The binder covered a largely hydrophobic face of its target, a transglutaminase-like domain-containing protein from an unclassified Streptococcus. A helix with exposed aromatic and aliphatic side chains ran through the middle of this surface, flanked by loops, a strand and a second, shorter helix.

Target sequence: MSVHAPESLFKDKRGVCQAYAVMFRDLAVEAGLNAWYVTGSTNQSRDANHAWNIVEINGVKYYVDTTWNDVTGNYRNSYFLVGRNTLSRDHSIDQAYADLYNDIPAYDYDRR

Starting binder, a 79-residue minibinder: MKKEIEELLKEFDIGHLEGFKELIIDFIEIFSKLIKYIPKELIRAIPEAIVKVLKKYGDFSDEDAERLFKKLYNFFKKR

A model of the two together, with the target as the first chain:
């Protein structure tokens, strides 16, 4: 299985979040993790097709948003293995993914 | 960590595409934080995939690709 890194990531910024989410999912799956590509909206775009990930760690699903982790300021690392309470403050996941997100815990993964 | 990753990549010509080097560094860092959840026999898949991406856009010789793979593999194995 090969990892997809679409050329648009390097030449056209419109697909950045999709490209990050696809690449994260592909790398995580290659490394033996269960990971999914998910979509929804954010507080920065009402109708936008924003993309991020769900990943399973020790049997528990968490969110990762690699695009928002790569922004300046207080978003760095704040979207890595986060739970429902953290993500829902500024993201709304599409209901089509309900079977995936219903098990996501309220609290972030404890990384201490 | 980013400084360590940048030093590892310094001897390879990967910076000619805008944003490409930063993407690769970000993903090396992300997966180094996940390493303890990845089965030991599958850790090599991460540097393999990264080298494949770099070969596609970096025009690496097979020798440079193998050398980069070994450096990345050792980096992840230490985590």
């Amino acid at each position: 299985m090969s990892v997809h890194a679409p050329e648009s990531l390097f030449k056209d910024k419109r697909g950045v979040c999709q490209a990050y989410a696809v690449m994260f999912r592909d790398l995580a799956v290659e490394a033996g993790l269960n990971a999914w590509y998910v979509t929804g909206s954010t507080n920065q775009s009402r109708d936008a097709n924003h993309a991020w990930n769900i990943v399973e760690i020790n049997g528990v699903k968490y969110y990762v948003d690699t695009t928002w982790n790569d922004v300046t300021g207080n978003y760095r690392n704040s979207y890595f293995l986060v739970g429902r309470n953290t993500l829902s403050r500024d993201h709304s996941i599409d209901q089509a993914y309900a079977d995936l997100y219903n098990d996501i815990p309220a609290y972030d993964y404890d990384r201490r | 960590m980013k400084k360590e990753i940048e030093e590892l990549l310094k001897e390879f010509d990967i910076g000619h595409l805008e944003g490409f080097k930063e993407l690769i560094i970000d993903f090396i860092e992300i997966f180094s934080k996940l390493i303890k959840y990845i089965p030991k026999e599958l850790i090599r898949a991460i540097p393999e995939a990264i080298v494949k991406v770099l070969k596609k856009y970096g025009d690496f010789s097979d020798e440079d690709a193998e050398r980069l793979f070994k450096k990345l593999y050792n980096f992840f194995k230490k985590r």

All structures were models, and every gain or loss of binding was computed rather than measured. Each design was built on the best one so far, called the reference, and compared with it.

At the start, the binder's second helix made most of the contacts. Its Leu23, Phe27, Ile30, Phe31 and Leu34 lay along the target's central helix, which presented Tyr20, Met23, Phe24, Leu27 and Ala28. Further on, binder Tyr37 met target Ile57, Asn58 and Tyr109, while binder Ile38, in a loop, and Leu42, in the third helix, rested on target Ala31.

The first design combined F31Q, A49L and K52S, and predicted affinity fell sharply. Binder Phe31 had packed against target Phe24, Leu27 and Ala28, whereas Ala49 and Lys52 had only grazed the target. The variant could not be placed reliably, so its new contacts were unknown. Putting a polar amide on a hydrophobic patch was a plausible cause, although the three substitutions could not be separated.

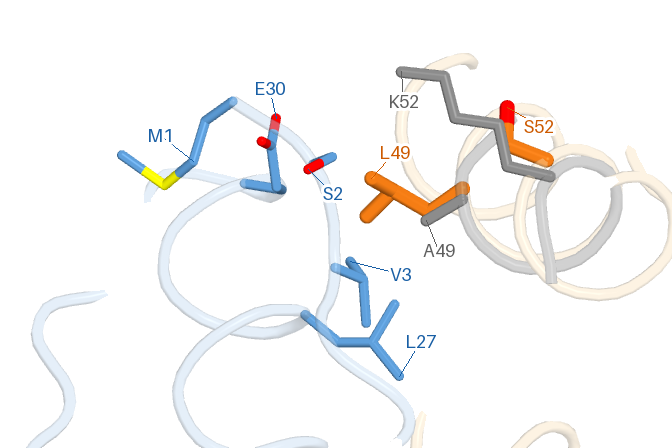
A49L and K52S laid onto the earlier pose near target Met1, Val3, Leu27 and Glu30, with old side chains gray, new ones orange and target residues blue. Only one of the repeated predictions is pictured each time, with dashes for its possible hydrogen bonds; a bond that most other predictions lack is treated as absent in the text.

With L34I alone, the modelled interaction got weaker. Binder Leu34 had touched both Phe24 and Phe80 of the target, and isoleucine kept only Phe80. The binder shifted, gaining a few contacts elsewhere, but its Ile38 and Leu42 came off target Ala31. Isoleucine is as hydrophobic as leucine but branches closer to the backbone, so shape seemed to matter here.

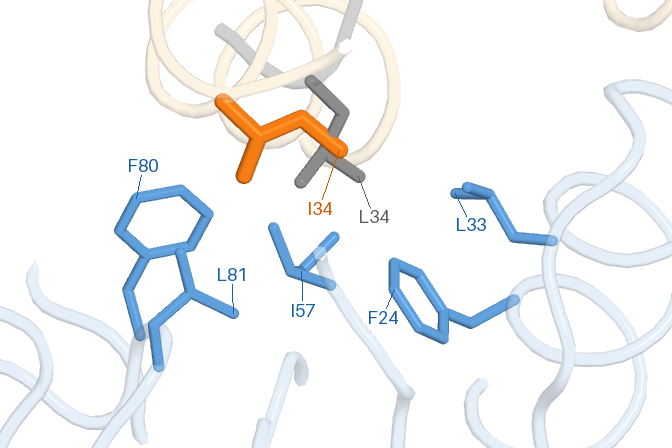
L34I among target Phe24, Leu33, Ile57, Phe80 and Leu81.

A design carrying E18F, F20L and L34A ranked worse. The binder's new Phe18 found no steady partner, and its Leu20 merely brushed target Met23, where Phe20 had packed on target Phe10. Ala34 reached neither of the aromatic rings that leucine had touched. In the shifted pose, binder Phe27 also left target Tyr20 and Met23. Two contacting side chains had shrunk at once, and either could have contributed.

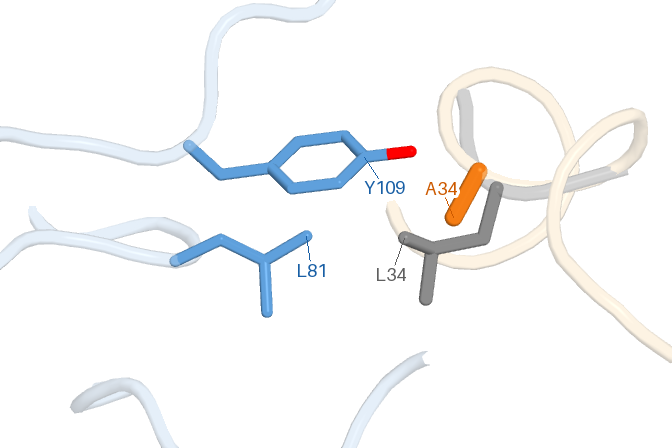
L34A near target Leu81 and Tyr109, with the old binder laid onto the new pose.

Predicted affinity also fell with L34M, A45F and A49G. Binder Leu34 gave way to a more flexible chain, Ala45 beside target Glu30 became a bulky ring, and Ala49 became glycine, which tends to destabilize helices. Each was a possible liability, but no dependable pose emerged to distinguish them.

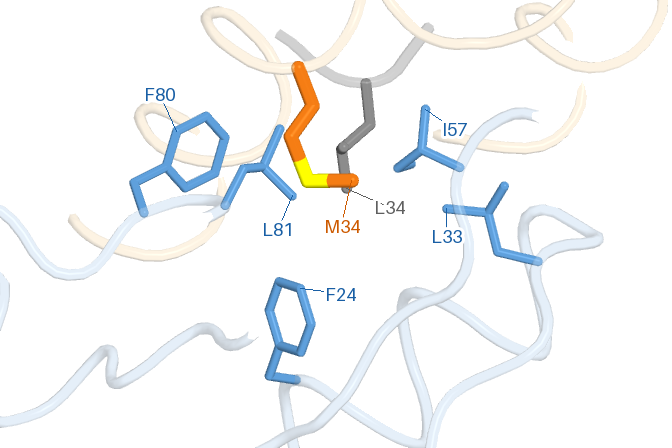
L34M with target Phe24, Leu33, Ile57, Phe80 and Leu81.

The single substitution F31L weakened the modelled interaction and left the binder's placement uncertain. Leucine preserved the hydrophobic character of the position while giving up the broad, flat ring. This suggested that hydrophobicity alone was not enough over target Phe24, Leu27 and Ala28, where the tiny alanine side chain presumably left room for something the size of phenylalanine.

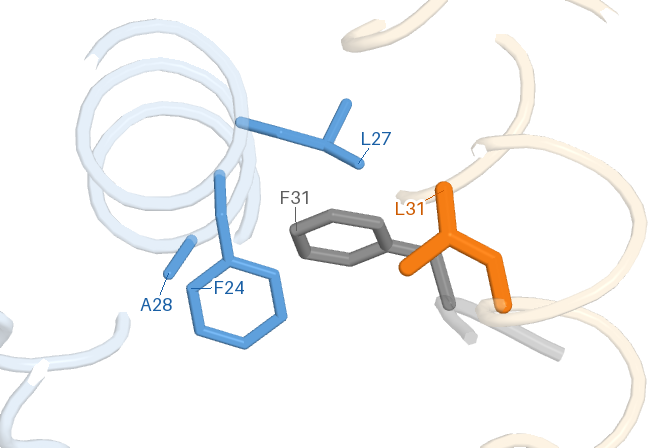
F31L beside target Phe24, Leu27 and Ala28.

A45Y ranked worse than the reference. Binder Ala45 had packed against target Glu30, but the tyrosine made no lasting contact. Binder Ala49 and Lys52 engaged Glu30 instead, the lysine through a salt bridge, while Ile38 and Leu42 lost target Ala31 and Tyr57 lost its hydrogen bond to the backbone of target Ala5. The larger side chain apparently disturbed the seating of the third helix without adding any packing of its own.

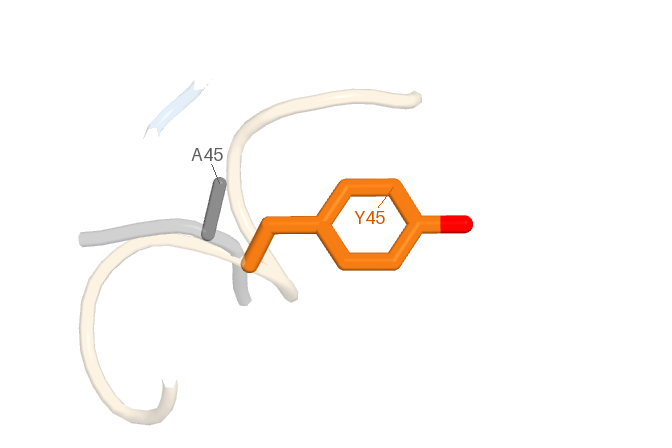
A45Y with the old binder laid onto the new pose and no target residue close enough to be drawn.

Together, F31Y, L34F and I38V lowered predicted affinity. Binder Tyr31 still packed on target Phe24 and Leu27 and hydrogen bonded to the backbone at Phe24 and Ala28. Binder Phe34 spread across target Leu33, Val55, Ile57, Phe80 and Leu81, while Val38 hardly reached Leu33. Elsewhere, binder Tyr37 lost its hydrogen bond to target Tyr109. The contacts did not clearly explain the result, and the broader packing at position 34 was no guarantee of a better design.

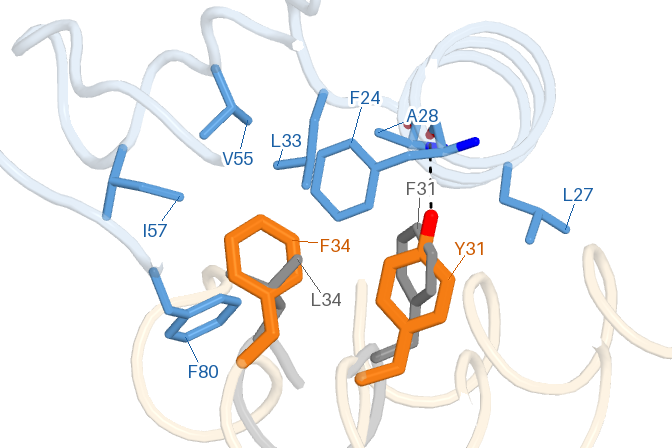
L34F and F31Y against target Phe24, Leu27, Ala28, Leu33, Val55, Ile57 and Phe80.

The modelled interaction became far weaker with L23A, L34A and Y57W, and no trustworthy pose was found. Binder Leu23 had nestled among target Leu9, Phe10, Tyr20 and Met23, and Leu34 had bridged target Phe24 and Phe80. Trimming both probably removed support at two separate points along the helix. Tryptophan also lacked the hydroxyl of binder Tyr57, which had hydrogen bonded to the target backbone, so the blame could not be assigned to one substitution.

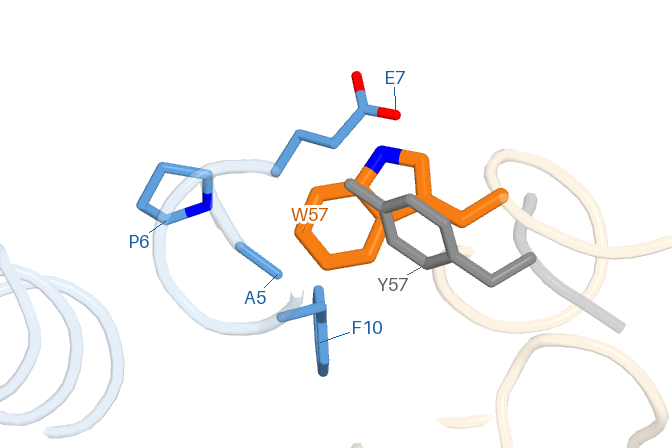
Y57W laid onto the earlier pose near target Ala5, Pro6, Glu7 and Phe10.

On its own, I30N lowered predicted affinity. Binder Ile30 had packed on target Phe24 and Thr66, and the asparagine variant had no well-defined position on the target. Asparagine is fairly similar in size, but it is polar and a poorer helix former. The likely lesson was that this spot next to Phe24 needed a nonpolar side chain.

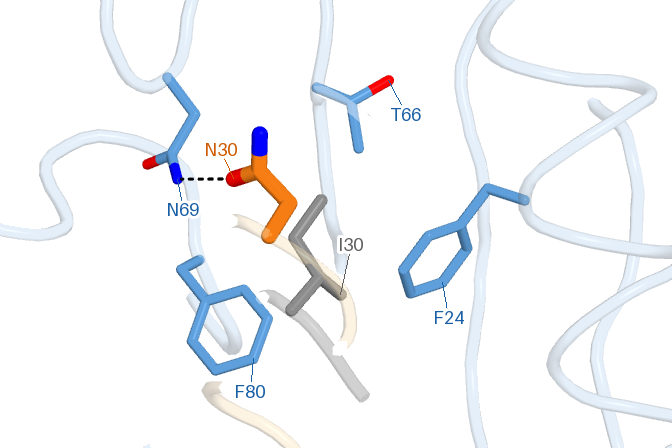
I30N near target Phe24, Thr66, Asn69 and Phe80.

K2D, a charge reversal in the binder's first helix, ranked worse. Neither lysine nor aspartate held a steady contact with the target. Some distance away, binder Tyr37 lost its hydrogen bond to target Tyr109, Ile38 and Leu42 left target Ala31, and Ala49 gained target Glu30. Nothing at the substituted position accounted for this.

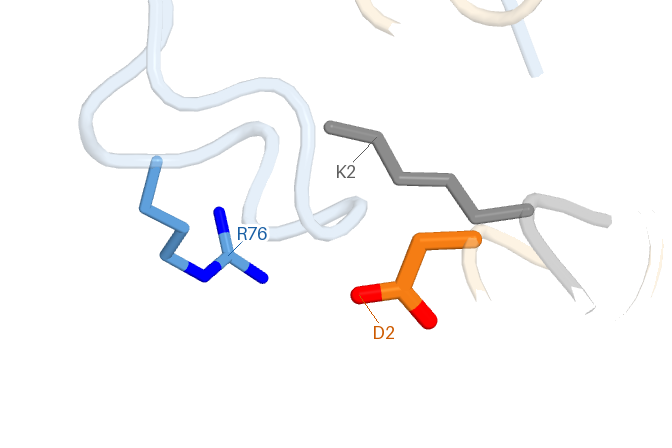
K2D with target Arg76.

The next design, with F20E, Y37S and L42W, gave a weaker modelled interaction and could not be positioned with confidence. It put a charge where binder Phe20 had met target Phe10, removed the Tyr37 ring from target Ile57, Asn58 and Tyr109, and enlarged binder Leu42 over target Ala31. Losing aromatic contacts at both ends of the interface may have been costly, though the tryptophan could also have played a part.

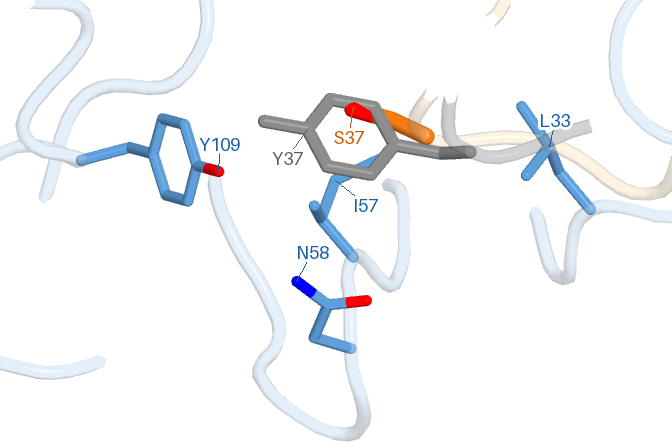
Y37S laid onto the earlier pose beside target Leu33, Ile57, Asn58 and Tyr109.

With I38G, predicted affinity rose. Binder Ile38 had packed on target Ala31 and Leu33, and glycine made no steady contact, so any benefit was presumably indirect. The binder shifted, and its Tyr37 traded target Ile57 and the hydrogen bond to Tyr109 for packing on Phe80, Leu81 and Arg111. Removing a side chain branched next to the backbone may have let the loop relax and the neighboring tyrosine settle differently. This design became the reference.

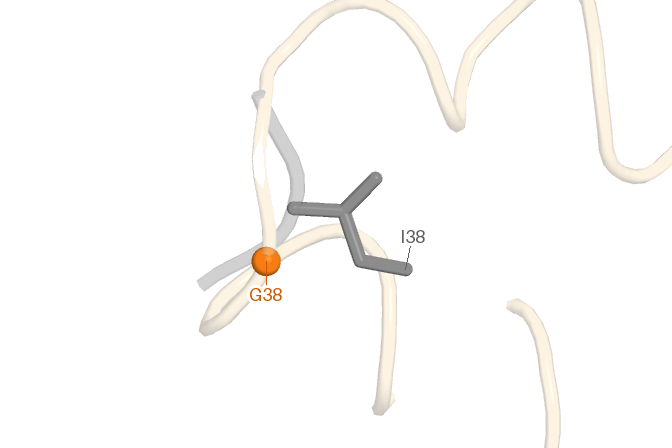
I38G with the old binder laid onto the new pose and no target residue near enough to be drawn.

L42V, made on that background, ranked worse. In the new reference, binder Leu42 rested on target Leu33. Valine lost this contact, and the binder adopted a different pose. The shorter side chain probably could not span the gap from the third helix.

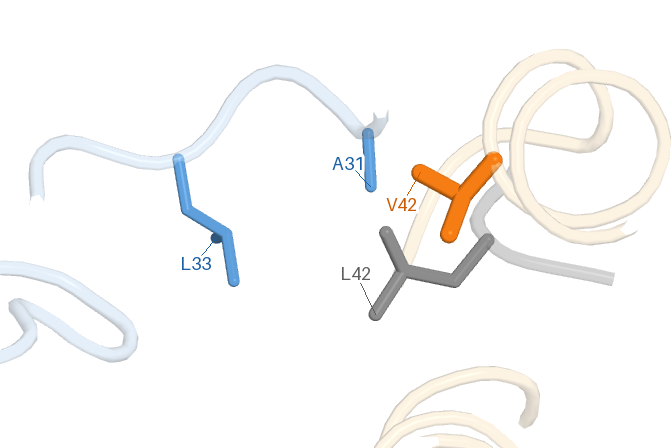
L42V near target Ala31 and Leu33.

Combining K2R, F31R and Y37E weakened the modelled interaction. Binder Lys2 had formed a salt bridge with target Asp70 in the reference, which arginine did not keep. In a different pose, binder Arg31 lay on target Ala31 and Leu33, hydrogen bonding to the Ala31 backbone, away from the patch that Phe31 had covered. Binder Glu37 retained none of the tyrosine's contacts with target Asn58, Phe80, Leu81, Tyr109 and Arg111. Charged side chains looked poorly suited to these two aromatic positions, although neither substitution was tested alone.

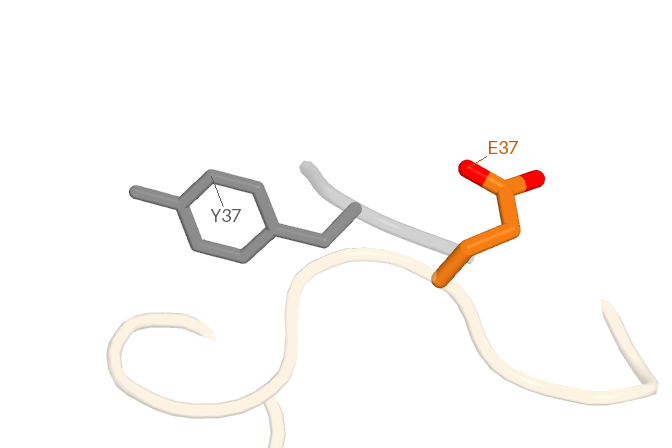
Y37E with the old binder laid onto the new pose and no target residue within drawing distance.

L42Y raised predicted affinity. Like the leucine before it, binder Tyr42 packed on target Leu33. The pose shifted, bringing binder Phe20 onto target Met23 and binder Leu23 onto target Leu27. There were apparent costs too: binder Phe27 left target Tyr20 and Met23, Asp26 lost a hydrogen bond to target Tyr20, and Lys2 approached the like-charged target Arg76. The ring may have covered Leu33 better, but the contacts alone did not settle the reason. L42Y joined I38G in the reference.

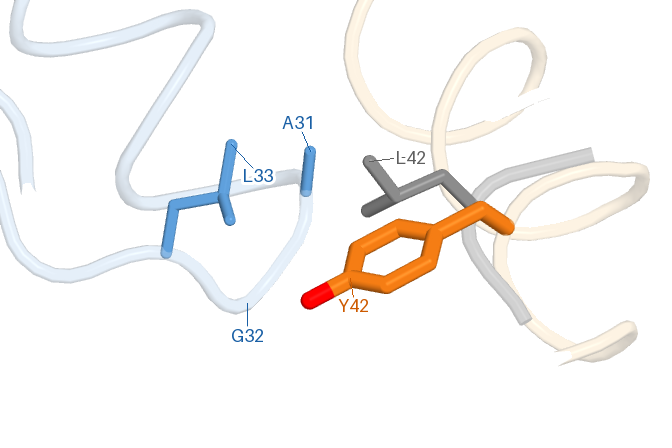
L42Y beside target Ala31, Gly32 and Leu33.

The modelled interaction got stronger with L23M, F27L and G38L, and all three were kept. Binder Met23 held on to target Tyr20 and Met23, exchanging target Leu27 and Thr66 for Phe10 and Ala19. Binder Leu27 gave up target Ala28 but added Tyr20, Met23 and Thr66 to the phenylalanine's contacts with target Phe24 and Leu27. Binder Leu38 packed on target Leu33 and Ile57, where glycine had offered nothing. Binder Asp26 regained its hydrogen bond to target Tyr20 while losing a salt bridge to Arg76, and Lys2 moved away from that arginine. The more flexible side chains at 23 and 27 may have followed the target helix more closely, but the gain belonged to the three substitutions together.

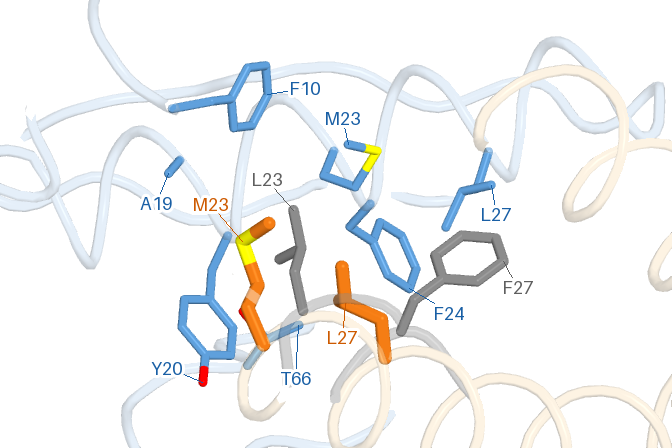
L23M and F27L against target Phe10, Ala19, Tyr20, Met23, Phe24, Leu27 and Thr66, with the old binder laid onto the new pose.

That design was the best overall. It ranked far better than the start, had a confidently predicted interface, and differed by L23M, F27L, I38L and L42Y.

Final binder: MKKEIEELLKEFDIGHLEGFKEMIIDLIEIFSKLIKYLPKEYIRAIPEAIVKVLKKYGDFSDEDAERLFKKLYNFFKKR

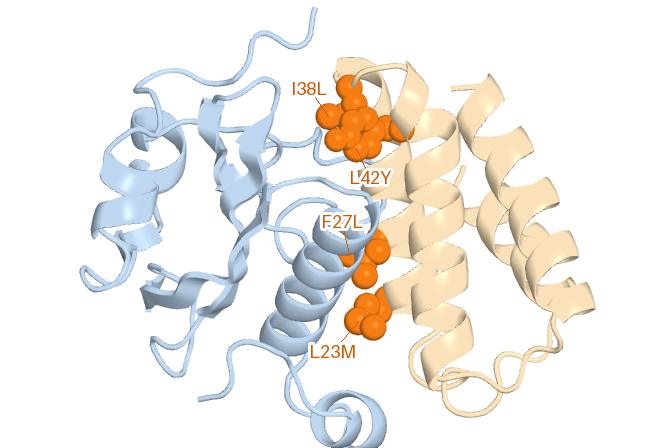
The whole final complex, with the target pale blue, the binder pale orange and the side chains that differ from the start as orange spheres.

For this target, the predictions favored a continuous hydrophobic stripe on the binder's second helix. Methionine at 23 and leucine at 27 suited the surface around target Tyr20 and Met23, at least when accompanied by Leu38. Binder Ile30 and Phe31 belonged against target Phe24, and Leu34 against target Phe80. Every design that replaced one of those three ranked worse, even with conservative single substitutions at 31 and 34.

Toward the edges, the predictions favored aromatic rings: binder Phe20 on target Phe10, Tyr37 among target Phe80, Leu81, Tyr109 and Arg111, and Tyr42 on target Leu33, where it also hydrogen bonded to the Gly32 backbone in the final model. Glycine or leucine at binder position 38 appeared in better designs than the original isoleucine. The substitutions to avoid were polar, charged or much smaller side chains within the stripe, a short one at 42, a bulky one at 45, and aspartate in place of Lys2, which ended up paired with target Asp70.